Target, a bacterial 4-vinyl reductase (4VR) domain-containing protein: MTVHGTIFIFLEQFAGDQLGSGAWEGMLKAGRLDGRVFSADQAYEDADLVALVGAASAATKVPSSELLGRFGEWLVPDLLALYSYLIRPEWDVLDLLLNTERMIHQAVRLGNPGAAPPRLTANRSGPHEVTILYSSQRKMCTLGEGIIRGLGLHYGTPVEVSQPTCMHTGDPYCKIVARAPGSPETPRARV

Starting binder, a 64-residue minibinder: VKEILKIKMKQVKEMMKKIKKFEKKMKKNGGGKSSKKDKRKLKRMQIVLRIMMLQFLTLLKKNQ

Modelled complex:
């Protein structure tokens, strides 16, 4: 499974901004990635991301899941700046989440034509609720949770995020439930 | 594809304007603790611009 290079570029910035100016170099060394340079036009192994976050976790004594959640929230303004051209202005936060699969596929094709996008589906499961099934290692689910919370902050529509007990249907996946009580009750047709 | 290229070019130009505006602000304010915070913010915007430009060049290459 691969991770787009933009995630690593932003992780470097997050590390410098939130963990300290020497944090990134320490993370690379501890993760056995000394001298690695990440490019926004390439994809990398998710093991590299796990190693870097694990190194940060060990150095800070903060669980990897918490660091990923913080990173996800921190990341949202940059993601919106990069990908706003894929977002329709009439969407609320739940509309955005419902269209996430299409937007990820398009962004991956534009930025890295050879990479396979992660499996992600989003379905409206209530008038103010979207359920997201995301194929990921369990440790990385909190990145998605952080992004969703950050999107709620951006839209001014607080989003409650929960990860109930996952049901496995062959492949491991995360079930993320996003609820936005302030959103419209009548959902738009799925695109 | 031509429409996406135009949108990406507009995004690049708008970000370049934002960065120039912010650099002007930093020059007026001088050094200090807010200057360190401002430098981090500037670097973050410059990273986003670099990625926007790479995405634009990638799209341009695909259409040749």
């Amino acid at each position: 499974m691969t991770v787009h290079g933009t995630i690593f570029i932003f992780l470097e910035q997050f590390a410098g901004d939130q963990l300290g100016s020497g944090a990134w170099e320490g993370m690379l060394k501890a993760g056995r990635l000394d001298g690695r340079v990440f490019s926004a036009d390439q994809a990398y192994e998710d093991a590299d991301l796990v190693a870097l976050v694990g190194a940060a976790s060990a150095a800070t004594k903060v669980p990897s899941s918490e660091l990923l959640g913080r990173f996800g929230e921190w990341l949202v303004p940059d993601l919106l700046a990069l990908y706003s051209y894929l977002i329709r202005p009439e969407w609320d936060v739940l509309d955005l989440l419902l269209n996430t699969e299409r937007m990820i596929h398009q962004a991956v094709r534009l930025g890295n034509p050879g990479a396979a996008p992660p499996r992600l589906t989003a379905n409206r499961s209530g008038p103010h609720e979207v359920t997201i099934l995301y194929s990921s290692q369990r440790k990385m689910c909190t990145l998605g949770e952080g992004i969703i919370r950050g999107l709620g902050l951006h839209y001014g529509t607080p989003v409650e995020v929960s990860q109930p007990t996952c049901m496995h249907t062959g492949d491991p996946y995360c079930k993320i439930v996003a609820r936005a009580p302030g959103s419209p009750e009548t959902p738009r047709a799925r695109v | 594809v031509k429409e996406i290229l135009k949108i990406k070019m507009k995004q690049v130009k708008e970000m370049m304007k934002k960065i120039k505006k912010f650099e002007k602000k930093m020059k007026k304010n001088g050094g200090g603790k807010s200057s360190k915070k401002d430098k981090r913010k500037l670097k973050r915007m410059q990273i986003v611009l670099r990625i926007m430009m790479l995405q634009f060049l990638t799209l341009l290459k695909k259409n040749q």

The site is a hydrophobic patch around the target's F10 and L82, bordered by acidic D17, D41 and D78. The binder's second helix lies across it, while its first helix leans on the target's Y85. All structures and outcomes here are computed, and none has been measured. Each step swaps binder residues in the running best and is compared with it.

## Step 1: Leucine at 52

What does M52->L do, where methionine rests on the target's A81 and L82? Predicted affinity is about the same, so the starting design stays. Leucine keeps only the L82 contact, which may be all this position needs.

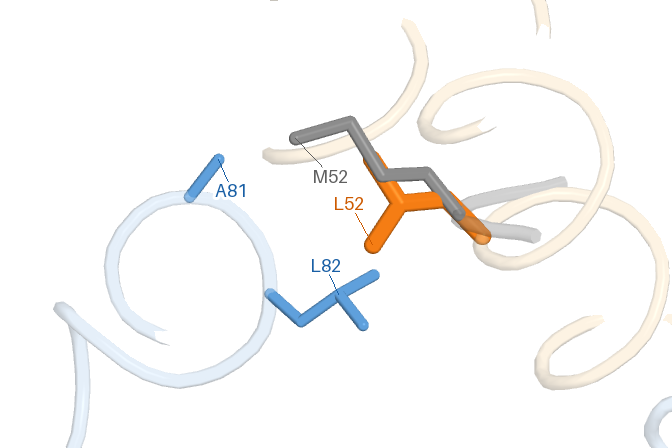
M52->L beside the target's A81 and L82, with the old side chain gray, the new one orange and target residues blue. These views use one predicted model apiece and draw its polar contacts as dashes; the text goes by what most predictions agree on, which may be fewer bonds.

## Step 2: Threonine at 40

R40 forms a salt bridge with the target's D17, so how does R40->T fare? Predicted affinity holds level, and the swap is dropped. Threonine packs against D17 and hydrogen-bonds to it, apparently an adequate substitute for the charge pair.

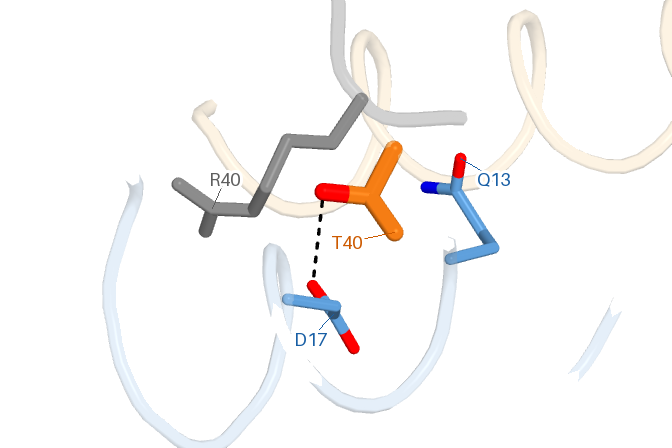
R40->T with the target's Q13 and D17.

## Step 3: Positions 8, 50 and 54

K8 lies against the target's Y85, R50 grazes its I9, and L54 covers its A40 and D41. What comes of K8->A, R50->Q and L54->K? There is no real change in predicted affinity, and none is kept. Positions 8 and 50 lose touch, while K54 hydrogen-bonds to the target's S39 and stays against D41. Losses and gains may cancel.

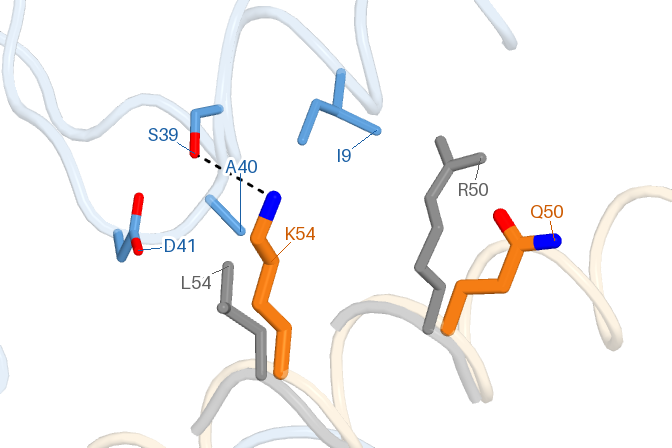
L54->K and R50->Q with the target's I9, S39, A40 and D41.

## Step 4: Threonine at 54

How about L54->T alone, at that same spot over the target's A40 and D41? Predicted affinity is much higher, making this the running best.

Threonine touches the same two residues, but its neighbors adjust. The binder's Q55 leaves the target's Y83 to pack on A40 and hydrogen-bond to its backbone, and the binder's K8 reaches the target's L110. A small, polar side chain probably suits the acidic loop and lets the helix settle against it.

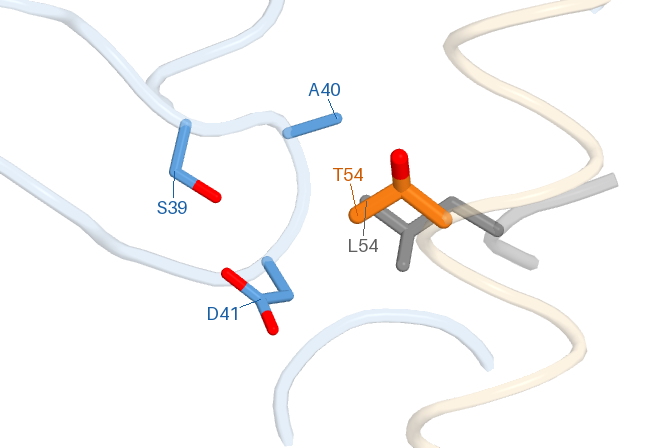
L54->T with the target's S39, A40 and D41.

## Step 5: Positions 40, 47 and 59

R40 pairs with the target's D17, while I47 and L59 rest on its Q13 and L110. What happens with R40->N, I47->K and L59->V? The trio has lower predicted affinity and is set aside. N40 hydrogen-bonds to D17 and K47 spans the target's I9 and Q13, but V59 hardly reaches L110, and the binder's K8 loses it. Thinner packing there could be the cost, though no swap is isolated.

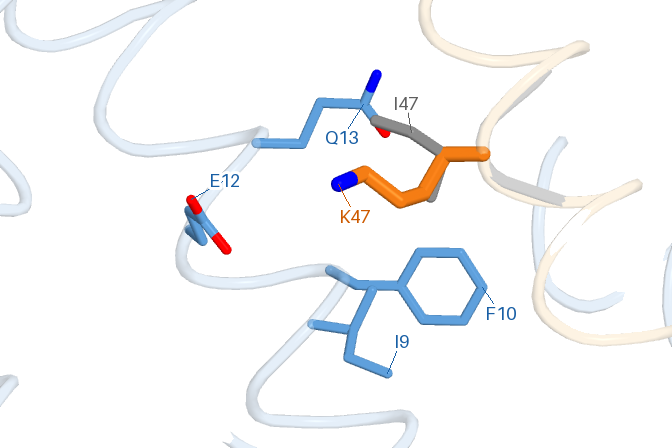
I47->K with the target's I9, F10, E12 and Q13.

## Step 6: Positions 8, 11 and 59

K8 and L59 both touch the target's L110, and Q11 lies on its Y85 while hydrogen-bonding to its L82 backbone. Where do K8->R, Q11->H and L59->I lead? Predicted affinity is higher, and all three join the running best.

R8 hydrogen-bonds to the target's N112, H11 bonds to the backbone of both A81 and L82, and I59 moves onto G111 and P113. The binder's Q55 and T58 also pack on P113. A broader hold on this target loop plausibly helps, but the credit belongs to the set.

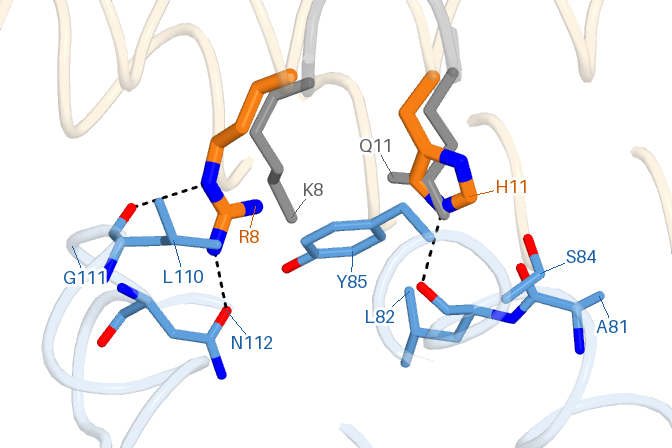
Q11->H and K8->R with the target's A81, L82, S84, Y85, L110, G111 and N112.

## Step 7: Positions 43, 47 and 58

K43 brushes the target's Q13 and I47 packs against it, while T58 hydrogen-bonds to the target's D41 and packs on D41 and P113. What follows from K43->R, I47->T and T58->M? Predicted affinity comes out lower, so the running best stands. T47 and the backbone of R43 both hydrogen-bond to Q13, but methionine gives up the bond to D41, which may matter more.

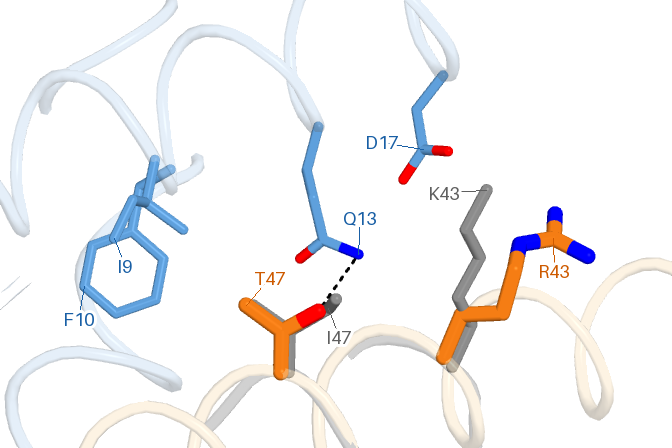
I47->T and K43->R with the target's I9, F10, Q13 and D17.

## Step 8: Methionine at 58

What does T58->M do by itself, replacing the threonine against the target's D41 and P113? It yields lower predicted affinity and is discarded. Methionine touches both residues but has no hydroxyl to offer the aspartate. That missing hydrogen bond is the likely cause, and could account for the previous step too.

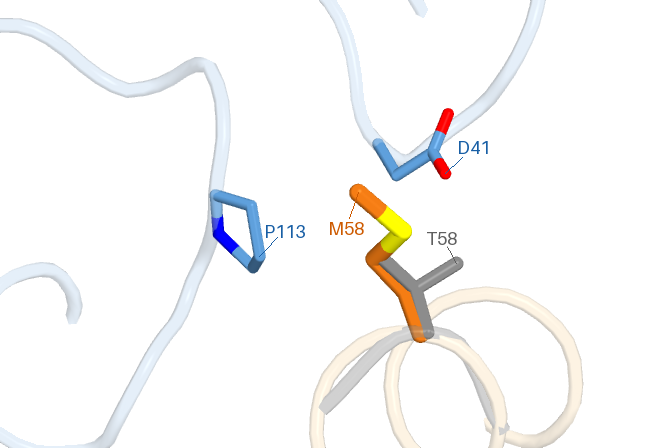
T58->M with the target's D41 and P113.

## Step 9: Positions 1, 52 and 55

V1 has no steady partner, M52 touches the target's L82, and Q55 bonds to its A40 backbone while packing on A40 and P113. How do V1->L, M52->L and Q55->E fare? Predicted affinity is lower, and nothing carries forward.

L1 stays free and L52 keeps its contact, but E55 only skims the target's H4 and T6. The binder's R8 also loses the target's N112. Glutamate is the main suspect: it lacks glutamine's hydrogen-bond donor and brings negative charge near the target's D41.

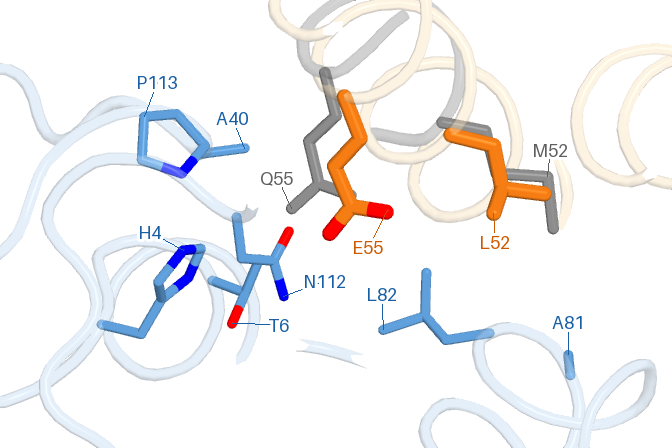
Q55->E and M52->L with the target's H4, T6, A40, A81, L82, N112 and P113.

## Step 10: Positions 8, 58 and 62

R8 and T58 hydrogen-bond to the target's N112 and D41, respectively, and K62 makes no lasting contact. What about R8->M, T58->M and K62->A? The result is lower predicted affinity, leaving the running best in place. M8 finds the target's Y85 and A62 its P113, but both hydrogen bonds vanish, as do those from the binder's H11 to the target backbone. The added packing seemingly cannot compensate.

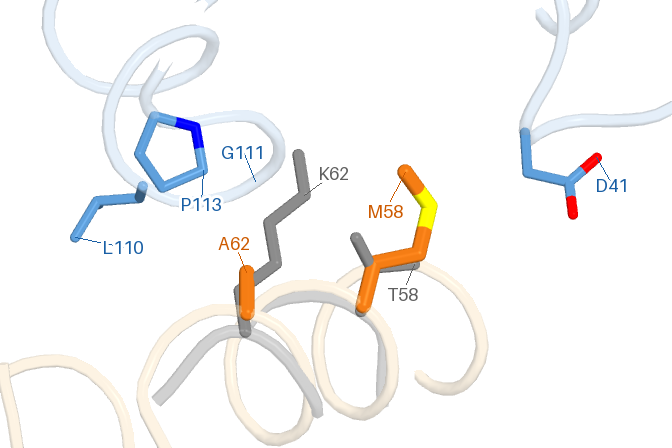
T58->M and K62->A with the target's D41, L110, G111 and P113, the old binder overlaid on the new pose.

## Step 11: Positions 8, 50 and 55

R8 bonds to the target's N112, R50 skirts its I9, and Q55 holds its A40 and P113. What is the effect of R8->Q, R50->K and Q55->N? Predicted affinity is much lower, and the set is dropped.

Q8 turns to the target's Y85, K50 has no steady partner, and N55 makes only glancing contacts. The binder's T58 loses its bond to the target's D41, and both T58 and I59 leave P113. Asparagine may be too short to anchor this end of the helix, though the other swaps could contribute.

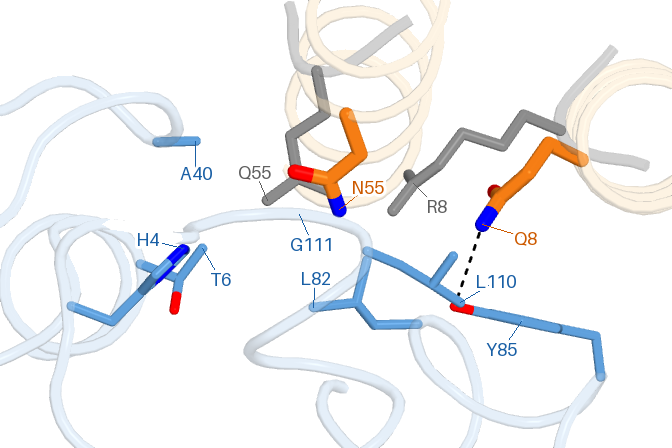
Q55->N and R8->Q with the target's H4, T6, A40, L82, Y85, L110 and G111.

## Step 12: Positions 7, 40 and 51

I7 rests on the target's Y85, R40 pairs with its D17, and I51 nestles among its T6, I9, F10, A40 and L82. What do I7->V, R40->H and I51->M bring? Predicted affinity is essentially unchanged, so they are left behind. V7 loosens its contact, H40 hydrogen-bonds to D17, and M51 keeps isoleucine's partners. The pocket appears to accept either hydrophobic shape.

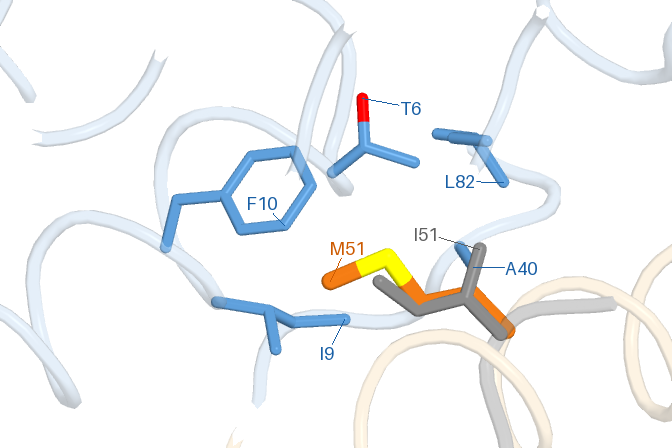
I51->M with the target's T6, I9, F10, A40 and L82.

## Step 13: Arginine at 7

How does I7->R play out, where isoleucine packs on the target's Y85? With predicted affinity about level, I7 stays. Arginine hydrogen-bonds to the Y85 backbone instead, which looks like an even trade.

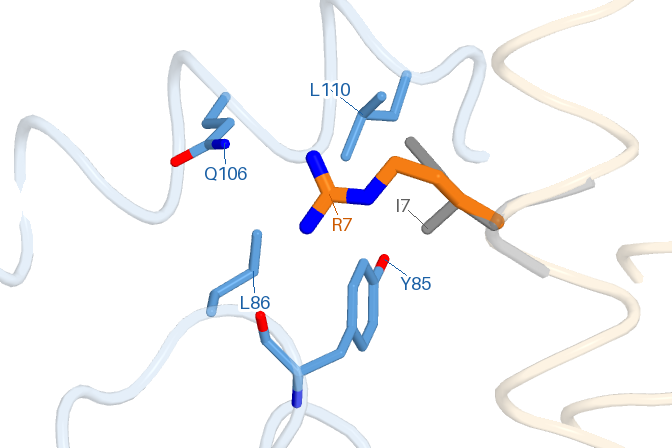
I7->R with the target's Y85, L86, Q106 and L110.

## Step 14: Position 52 revisited

M52 now touches only the target's L82, so what does M52->L do in this setting? Predicted affinity scarcely moves, and methionine remains. Leucine makes the same contact, suggesting the two are interchangeable here.

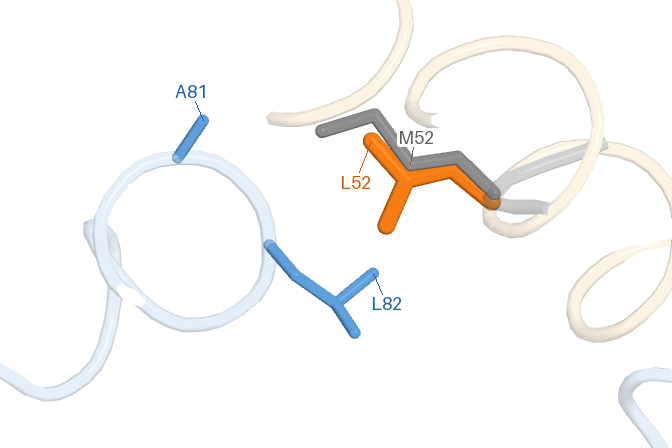
M52->L with the target's A81 and L82.

## Step 15: Positions 16, 21 and 58

M16 and K21 have no steady target partners, while T58 sits against the target's D41 and P113. What happens under M16->Q, K21->R and T58->M? Predicted affinity ends up lower, and the swaps are dropped. Q16 and R21 remain out of contact, so the lost hydrogen bond to D41 is again the probable reason.

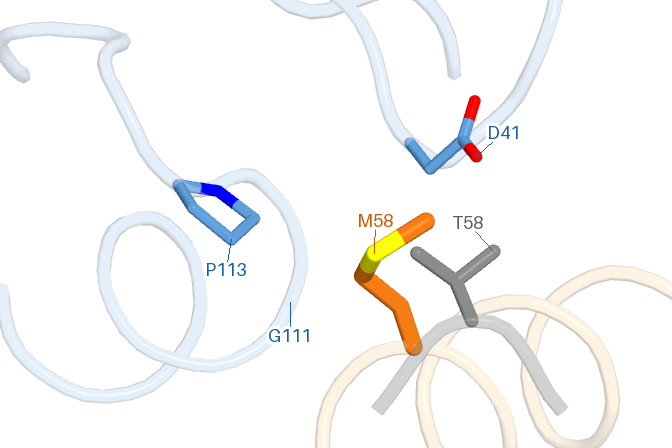
T58->M with the target's D41, G111 and P113.

## Step 16: Aromatics at 44, 48 and 59

R44 forms a salt bridge with the target's D78 and packs on W74 while bonding to its backbone. V48 sits among the target's F10, D78, A81 and L82, and I59 lies on its G111 and P113. What do R44->Y, V48->F and I59->Y do? Predicted affinity is far lower, and none is kept.

The binder shifts on the target. Y44 hydrogen-bonds to D78 but loses the salt bridge and W74, F48 keeps valine's partners, and Y59 moves to the target's Y85 and L110. The rings may be too bulky for the original fit, though their effects cannot be separated.

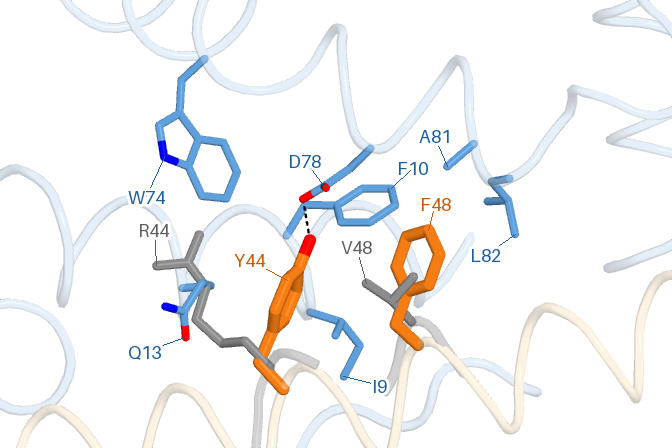
R44->Y and V48->F with the target's I9, F10, Q13, W74, D78, A81 and L82, the old binder overlaid on the new pose.

## What the target wants

The overall best comes from step 6 and carries L54->T, K8->R, Q11->H and L59->I. Its interface is confidently modelled, and its predicted affinity is much higher than the starting design's.

Final binder: VKEILKIRMKHVKEMMKKIKKFEKKMKKNGGGKSSKKDKRKLKRMQIVLRIMMTQFLTILKKNQ

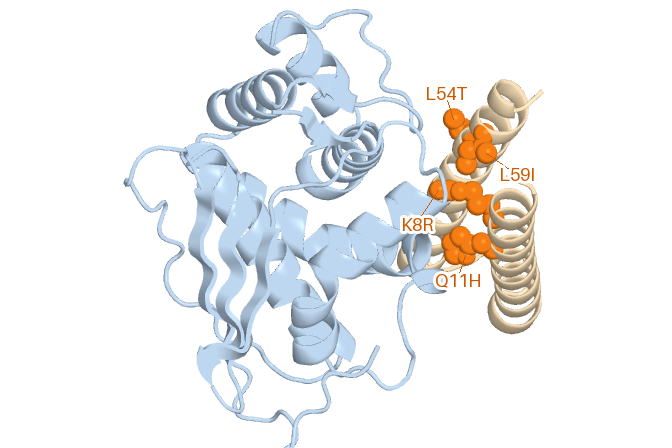
The final complex, with the target pale blue, the binder pale orange and side chains that differ from the start as orange spheres.

The predictions favor aliphatic side chains at binder positions 48, 51 and 52 over the target's F10 and L82 patch, with R44 alongside pairing with the target's D78. The clearest preferences lie at the target's A40 and D41 loop: a small threonine at binder position 54, a threonine hydroxyl at 58 and, less directly shown, glutamine's reach and hydrogen-bond donor at 55. The binder's R8, H11 and I59 are favored as a group, holding the target's A81 and L82 backbone and its G111 to P113 loop.

Binder position 7 takes isoleucine or arginine, and 40 seems content with several hydrogen-bonding partners for the target's D17. The predictions argue against methionine at 58 and, from combined swaps only, against glutamate or asparagine at 55 and aromatics at 44, 48 and 59 together.